# Mutational analysis of a nanobody against a CopG domain protein

The target is a ribbon-helix-helix CopG domain-containing protein from Verrucomicrobiota, and the sequence used may represent one domain of it.

Target sequence: MTEHEQLVQLCVGLGSPQAQAEIMAKQLAKRVDQLAATRGISRVEAMRHLLEVLVKGRMGEGPDGSGAQ

Starting nanobody (VHH, 119 residues): QLQLVESGGGLVQPGGSLRLSCEASGFTSTDYNDYWYRQAPGKQRELVAFILPDGFTAYADSVKGRFTISRDNAKNTVYLQMNSLRPEDTAIYYCAKVVRRGGIVNNYWGKGTPVTVSS

A model of the two together, with the target as the first chain:
Amino acid sequence: MTEHEQLVQLCVGLGSPQAQAEIMAKQLAKRVDQLAATRGISRVEAMRHLLEVLVKGRMGEGPDGSGAQ
Amino acid sequence: QLQLVESGGGLVQPGGSLRLSCEASGFTSTDYNDYWYRQAPGKQRELVAFILPDGFTAYADSVKGRFTISRDNAKNTVYLQMNSLRPEDTAIYYCAKVVRRGGIVNNYWGKGTPVTVSS
Repeated sequence: MTEHEQLVQLCVGLGSPQAQAEIMAKQLAKRVDQLAATRGISRVEAMRHLLEVLVKGRMGEGPDGSGAQ
Repeated sequence: QLQLVESGGGLVQPGGSLRLSCEASGFTSTDYNDYWYRQAPGKQRELVAFILPDGFTAYADSVKGRFTISRDNAKNTVYLQMNSLRPEDTAIYYCAKVVRRGGIVNNYWGKGTPVTVSS
């Protein structure tokens, strides 16, 4: 799975519609670059850090966490 | 008791501006992810913007350049500045906070504040 694909999946998991997830993933990719450069770490390490900070799994729930209709 | 309360919603004409606030009470010093979501009638809830503890922000393409998320840690409040509002921005806006503490992740949601953009 590519870095881009991982970032898109993360954004979808956070509640972005597919088209917006593609574009938001580009914003996150810029952050990966910034983290790697600023902290002097590899992109793989920066990517791992970013993924650990962002929570996925809440995106399948409704507006109040109950699946409201 | 941990609460998030949104405010600042209302009726506004196209091209107008609103500033939403999300005041957190009962939260202490921890690192927070802060999110704004919206849900228009008949649509699924969608992510609008978020801000990470280190200040990094990201936006849905539909609002990028018009909306700005910010945080005032002293007031325990997160803001969404919405400029150049359009009718398609009409929705109930929700703030959410994710707290990471000792490997435990907790998610909190506000009850929402309605925004109507009508010509």

The site is largely helical and draws on two stretches of the target, C11 to Q34 and L50 to Q69. Residues are numbered sequentially along each chain, without an antibody numbering scheme, and belong to the binder unless assigned to the target. All structures and mutational effects come from computation, and none is measured experimentally. Each mutant is built on and compared with the current lead, initially the starting nanobody.

## 1. Y35V and T57L

It seems that Y35V and T57L, when placed in the current lead, are highly unfavorable to predicted binding. Y35 in CDR1 rests against target L14, while T57 in CDR2 only grazes target Q27. Valine may be too short to replace the aromatic ring, but the mutant cannot be placed reliably on the target, so its contacts are unknown.

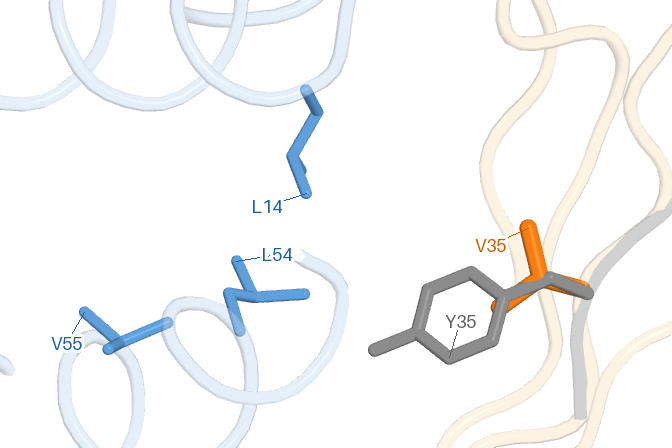
Y35V near target L14, L54 and V55, with the old side chain in gray, the new one in orange and target residues in blue. Throughout, dashed lines are the polar contacts of just the one model drawn; a bond that most other predictions lack is treated as absent in the text.

## 2. Y59N and R100G

In the modelled complex, the Y59N/R100G variant binds less favorably than the current lead. Y59 in CDR2 hydrogen-bonds through its backbone to target Q27. R100 in CDR3 bonds to the backbone of target E52 and lies against target V53. Glycine removes that side chain and adds flexibility, a plausible cost, although the mutant's binding mode is uncertain.

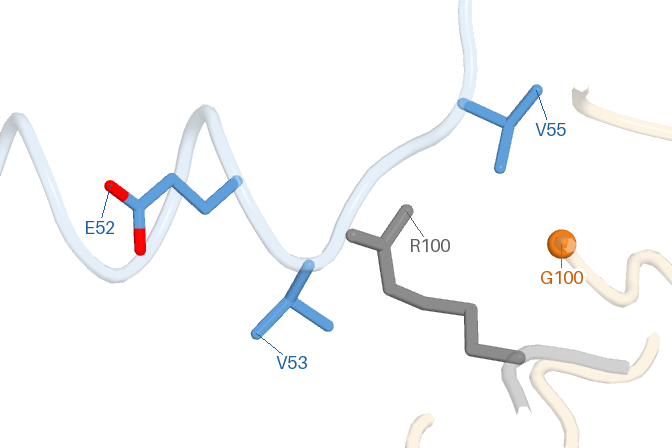
R100G, with the variant laid onto the earlier design's pose, near target E52, V53 and V55.

## 3. L52V and R100M

Against the target, L52V with R100M is predicted to make for a worse binder. L52 in CDR2 contacts target V53 and L54, whereas the shorter valine scarcely reaches the latter. M100 meets target K56 but cannot supply arginine's hydrogen bond to target E52. The binder shifts, and new contacts, including a bond from Y35 to the backbone of target L54, apparently fail to compensate.

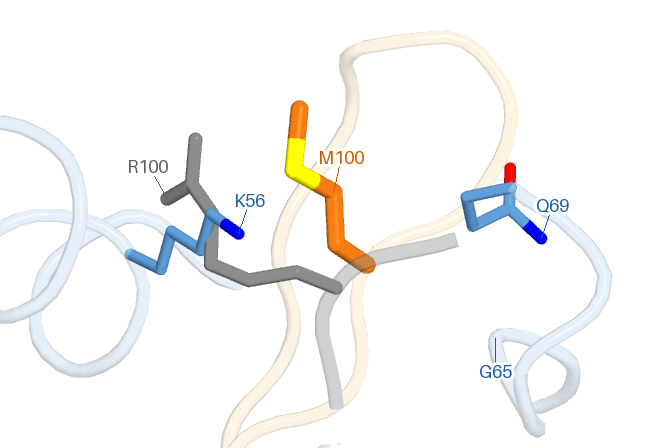
R100M, with the old binder laid onto the new pose, near target K56, G65 and Q69.

## 4. F50H and D54E

In this binder, F50H with D54E sharply reduces computed binding. Both lie in CDR2, where F50 sits among target M24, L28 and L54, and D54 forms a salt bridge with target R31. No dependable complex emerges. Polar histidine may suit the hydrophobic patch poorly, and glutamate may carry the charge too far out.

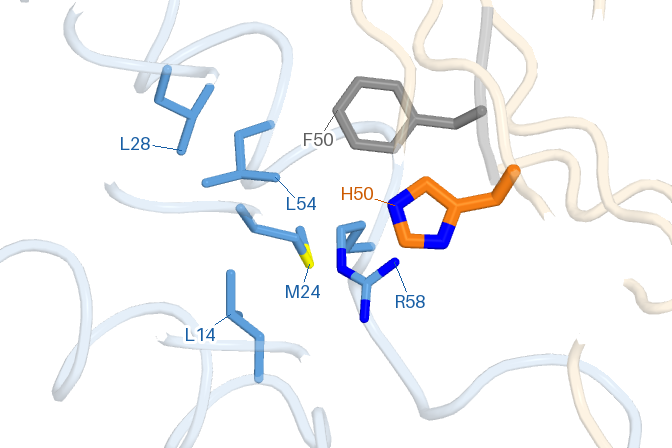
F50H near target L14, M24, L28, L54 and R58.

## 5. Y35V and D54E

Carrying Y35V and D54E, the modelled complex appears far less stable than that of the current lead. The pair alters both the ring against target L14 and the partner of target R31, and the resulting arrangement is unresolved. Each mutation has now appeared in two strongly disfavored mutants, but never alone, so either could be responsible.

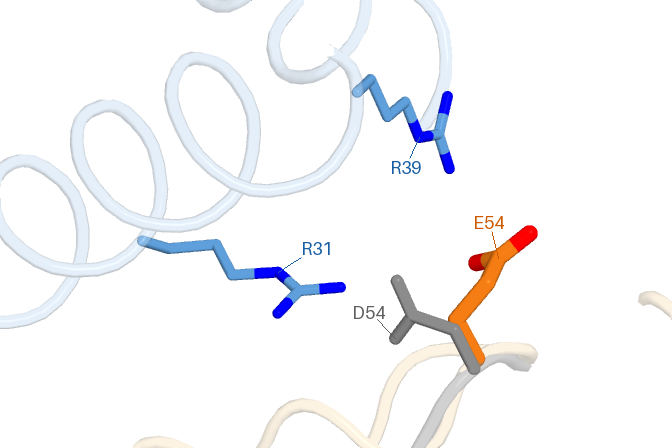
D54E, with the variant laid onto the earlier design's pose, near target R31 and R39.

## 6. P53L and Y59L

The P53L/Y59L variant is expected to engage the target less strongly than the current lead does. In CDR2, P53 brushes target V53, while L53 finds no lasting partner. L59 keeps the bond to target Q27, as suits an interaction made by the backbone. Elsewhere, R100 loses its packing against target V53. Removing the rigid proline may alter the loop, but the contacts offer no clear explanation.

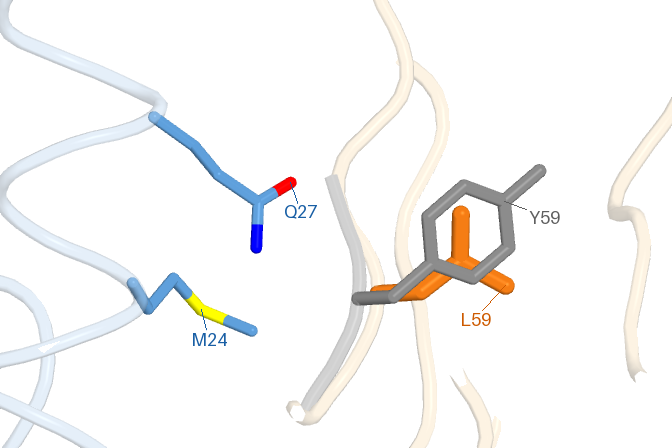
Y59L near target M24 and Q27.

## 7. N33V and F56T

Placed in the current lead, N33V and F56T seem very unfavorable to predicted binding. N33 in CDR1 hydrogen-bonds to the backbone of target V53, and F56 in CDR2 covers target L28 and R31. A valine side chain cannot form that bond, and threonine offers much less nonpolar surface than phenylalanine. Either loss could matter, though the mutant's structure is too uncertain to confirm this.

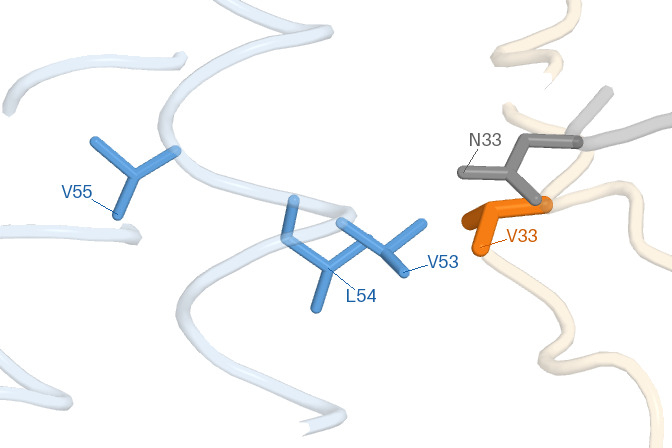
N33V near target V53, L54 and V55.

## 8. A58V and V98S

In the computed complex, the A58V/V98S variant binds more favorably than the current lead. A58 in CDR2 rests on target Q27, and valine extends this contact to target M24 and L28, suggesting that its extra methyl groups fill space along the helix. In CDR3, V98 only skims target V55, whereas S98 settles against target M59. The two contributions cannot be separated, and both mutations enter the current lead.

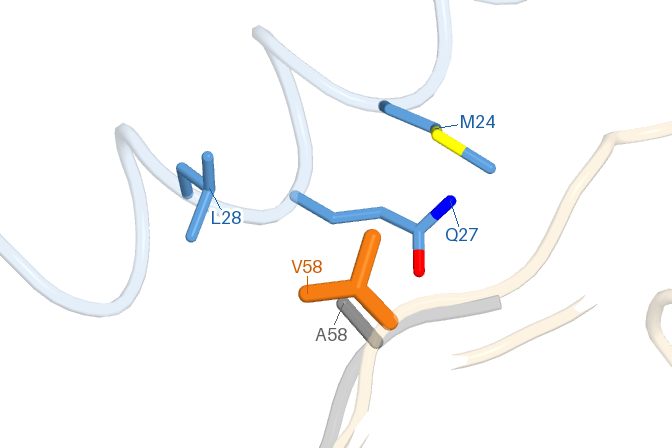
A58V near target M24, Q27 and L28.

## 9. V105P and N106E

V105P with N106E makes for an essentially unchanged binder in the predictions. In CDR3, proline trades the contact of V105 with target V55 for contacts with target K56 and G57, perhaps an even exchange. Neither residue at position 106 engages the target consistently. The mutations are not retained.

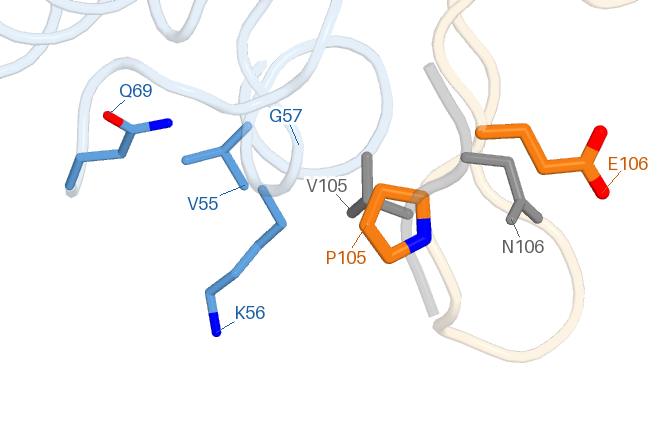
V105P and N106E with target V55, K56, G57 and Q69.

## 10. N33E and F56E

In this binder, N33E with F56E greatly reduces predicted binding. E33 loses the hydrogen bond to the backbone of target V53, plausibly because a carboxylate cannot donate to a carbonyl. E56 gives up the ring's contact with target Q27, but reaches target Q34 and forms a salt bridge with target R31. D54 also pairs with target R39, while F50 and L52 lose target L54. The added charge pairs apparently do not repay the lost bonding and hydrophobic packing.

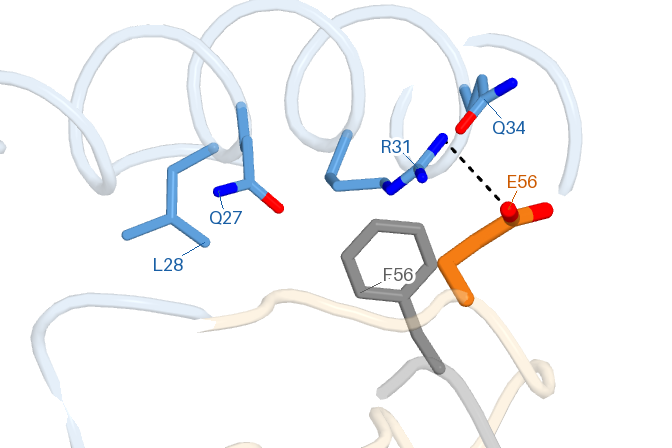
F56E near target Q27, L28, R31 and Q34.

## 11. T30S and N33Q

With T30S and N33Q, the modelled complex appears far more stable than that of the current lead. Position 30 in CDR1 has no persistent target contact before or after. Glutamine keeps the neutral amide of N33 on a longer arm, moving the hydrogen bond from the backbone of target V53 to that of target V55 and packing there too. P53 also gains target V55 and L52 gains target L28, although F50 loses some contacts. N33Q is the likelier cause but is not isolated. Both mutations are carried forward.

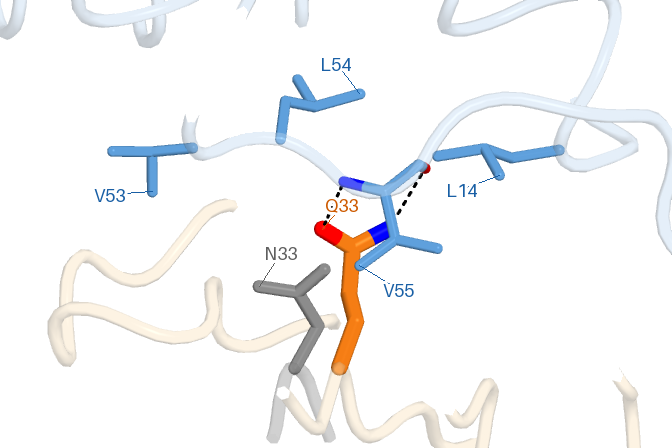
N33Q near target L14, V53, L54 and V55.

## 12. A96L and R100Y

The A96L/R100Y variant is predicted to engage the target much less strongly than the current lead does. In the lead's CDR3, A96 lightly touches target M59, and R100 hydrogen-bonds to the backbone of target E52, V53 and L54. Neither replacement holds a contact, the binder shifts, and Q33 loses its bond to target V55. Tyrosine probably cannot reproduce arginine's array of hydrogen-bond donors, and the bulk of leucine may also interfere.

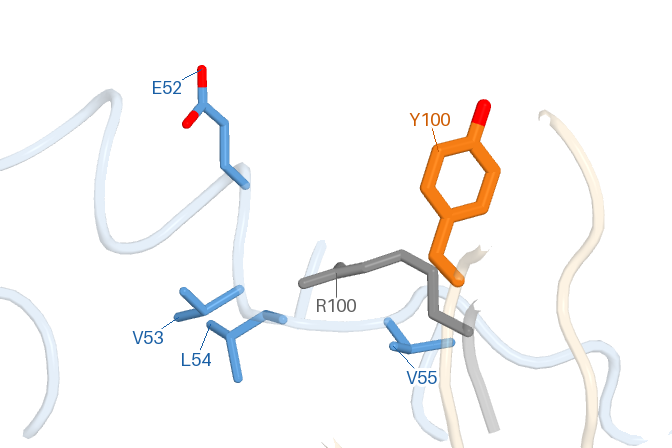
R100Y near target E52, V53, L54 and V55.

## 13. V58A and S98I

It seems that V58A and S98I, introduced into the current lead, are strongly unfavorable to computed binding. Alanine barely reaches target M24 and Q27 and loses target L28, while I98 contacts target M59 where serine met target V55. Q33 also returns its hydrogen bond from target V55 to target V53. Both thinner packing on the helix and this rearrangement may contribute.

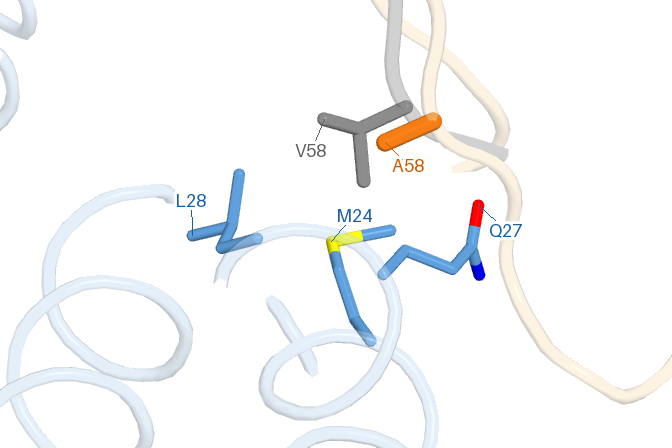
V58A near target M24, Q27 and L28.

## 14. Y32T and I104E

In the modelled complex, the Y32T/I104E variant binds more favorably than the current lead. Neither position 32 in CDR1 nor position 104 in CDR3 maintains contact with the target, before or after mutation. Elsewhere, Y37, Y94 and R100 lose some packing, so the contacts do not explain the gain. Both mutations join the current lead.

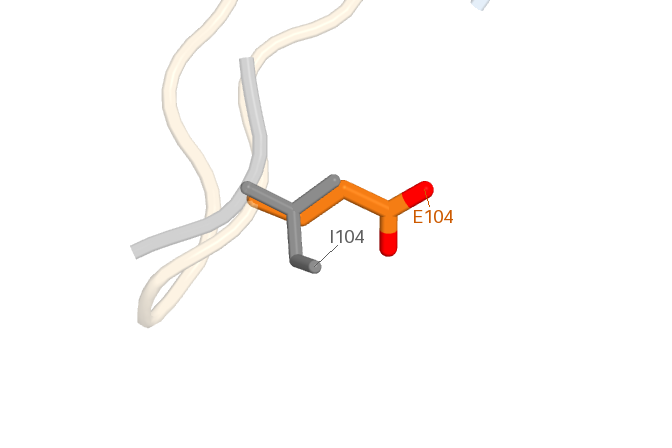
I104E, with no target residue close enough to be drawn.

## 15. V58I and S98V

Against the target, V58I with S98V is expected to make for a much worse binder. I58 retains the contacts of valine with target M24, Q27 and L28, while position 98 moves from target V55 to target G57 and M59. As in mutant 13, Q33 loses target V55 and L52 loses target L28. The shared pattern suggests that a branched hydrophobic residue at 98 disturbs this arrangement, although position 58 changes in both mutants.

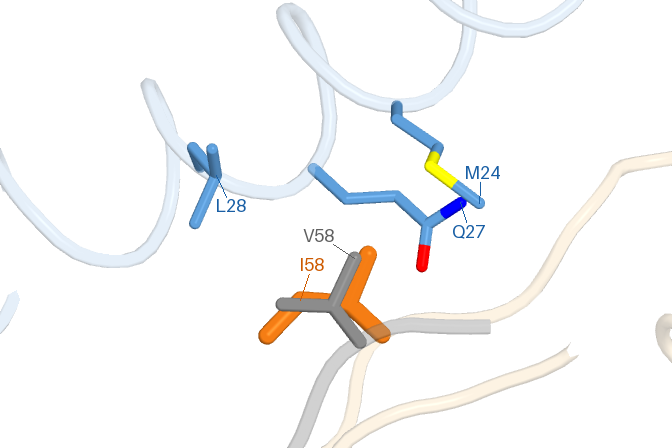
V58I near target M24, Q27 and L28.

## 16. L52Y and R100K

In this binder, L52Y with R100K severely reduces modelled binding. Y52 keeps the contact with target L28 and adds target R31. K100 forms a salt bridge with target E52 in place of arginine's bonds to the target backbone, and Q33 detaches from target V55. Positive charge alone therefore seems insufficient at position 100, though the larger tyrosine may share the cost.

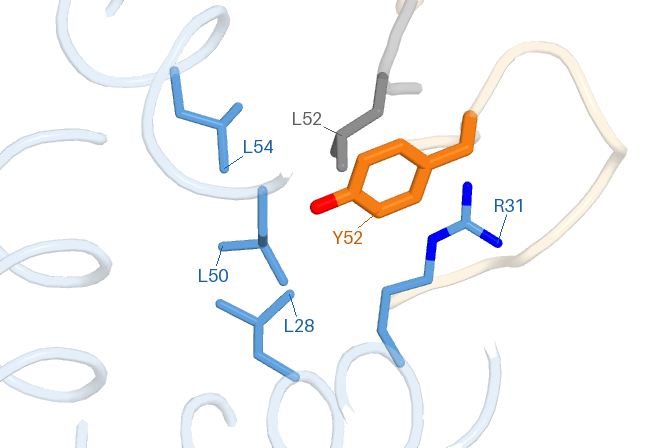
L52Y near target L28, R31, L50 and L54.

## 17. F50L and N106Q

The F50L/N106Q variant is computed to engage the target less strongly than the current lead does. F50 now lies against target L14, which leucine only just reaches, and L52 loses target L28. Position 106 gives up a marginal contact with target Q69. Loss of the aromatic ring is the more plausible cause.

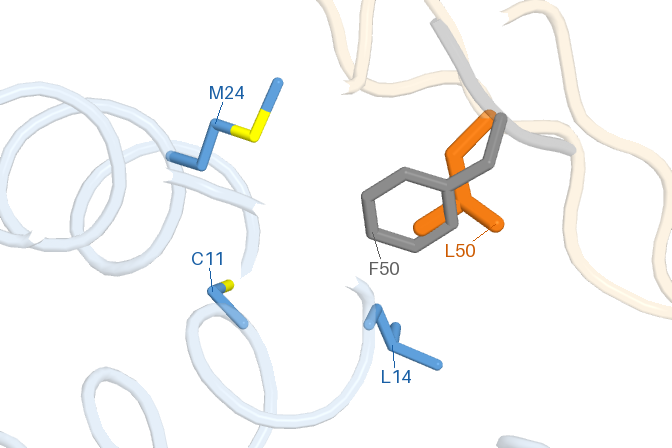
F50L near target C11, L14 and M24.

## Final design and target preferences

The best design is mutant 14, which carries T30S, Y32T, N33Q, A58V, V98S and I104E. It is predicted to bind far better than the starting nanobody, and its interface is modelled with confidence.

Final sequence: QLQLVESGGGLVQPGGSLRLSCEASGFTSSDTQDYWYRQAPGKQRELVAFILPDGFTVYADSVKGRFTISRDNAKNTVYLQMNSLRPEDTAIYYCAKSVRRGGEVNNYWGKGTPVTVSS

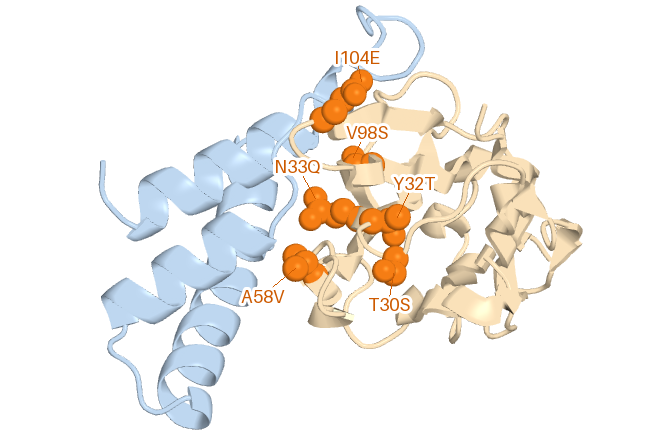
The whole final complex, with the target in pale blue, the binder in pale orange and side chains that differ from the start as orange spheres.

The predictions favor hydrogen-bond donors facing the target backbone from E52 to V55, namely glutamine at binder position 33 and arginine at 100, with a small serine at 98. Across target L14, M24, Q27 and L28, they favor closely fitted hydrophobic side chains: aromatic rings at 35, 50 and 56, leucine at 52 and valine at 58. Aspartate at 54 supplies the counter-charge to target R31. Framework residues Y37, L47 and W109 also contact the target but are not varied.

Because every mutation is tested with a partner, these preferences remain inferences. Within that limit, the predictions argue against smaller or more polar replacements for those aromatic rings, valine or glutamate at 33, branched hydrophobic residues at 98 and a longer acid at 54. They also disfavor every tested replacement for R100, including lysine, and new salt bridges gained at the expense of packing or hydrogen bonds to the target backbone.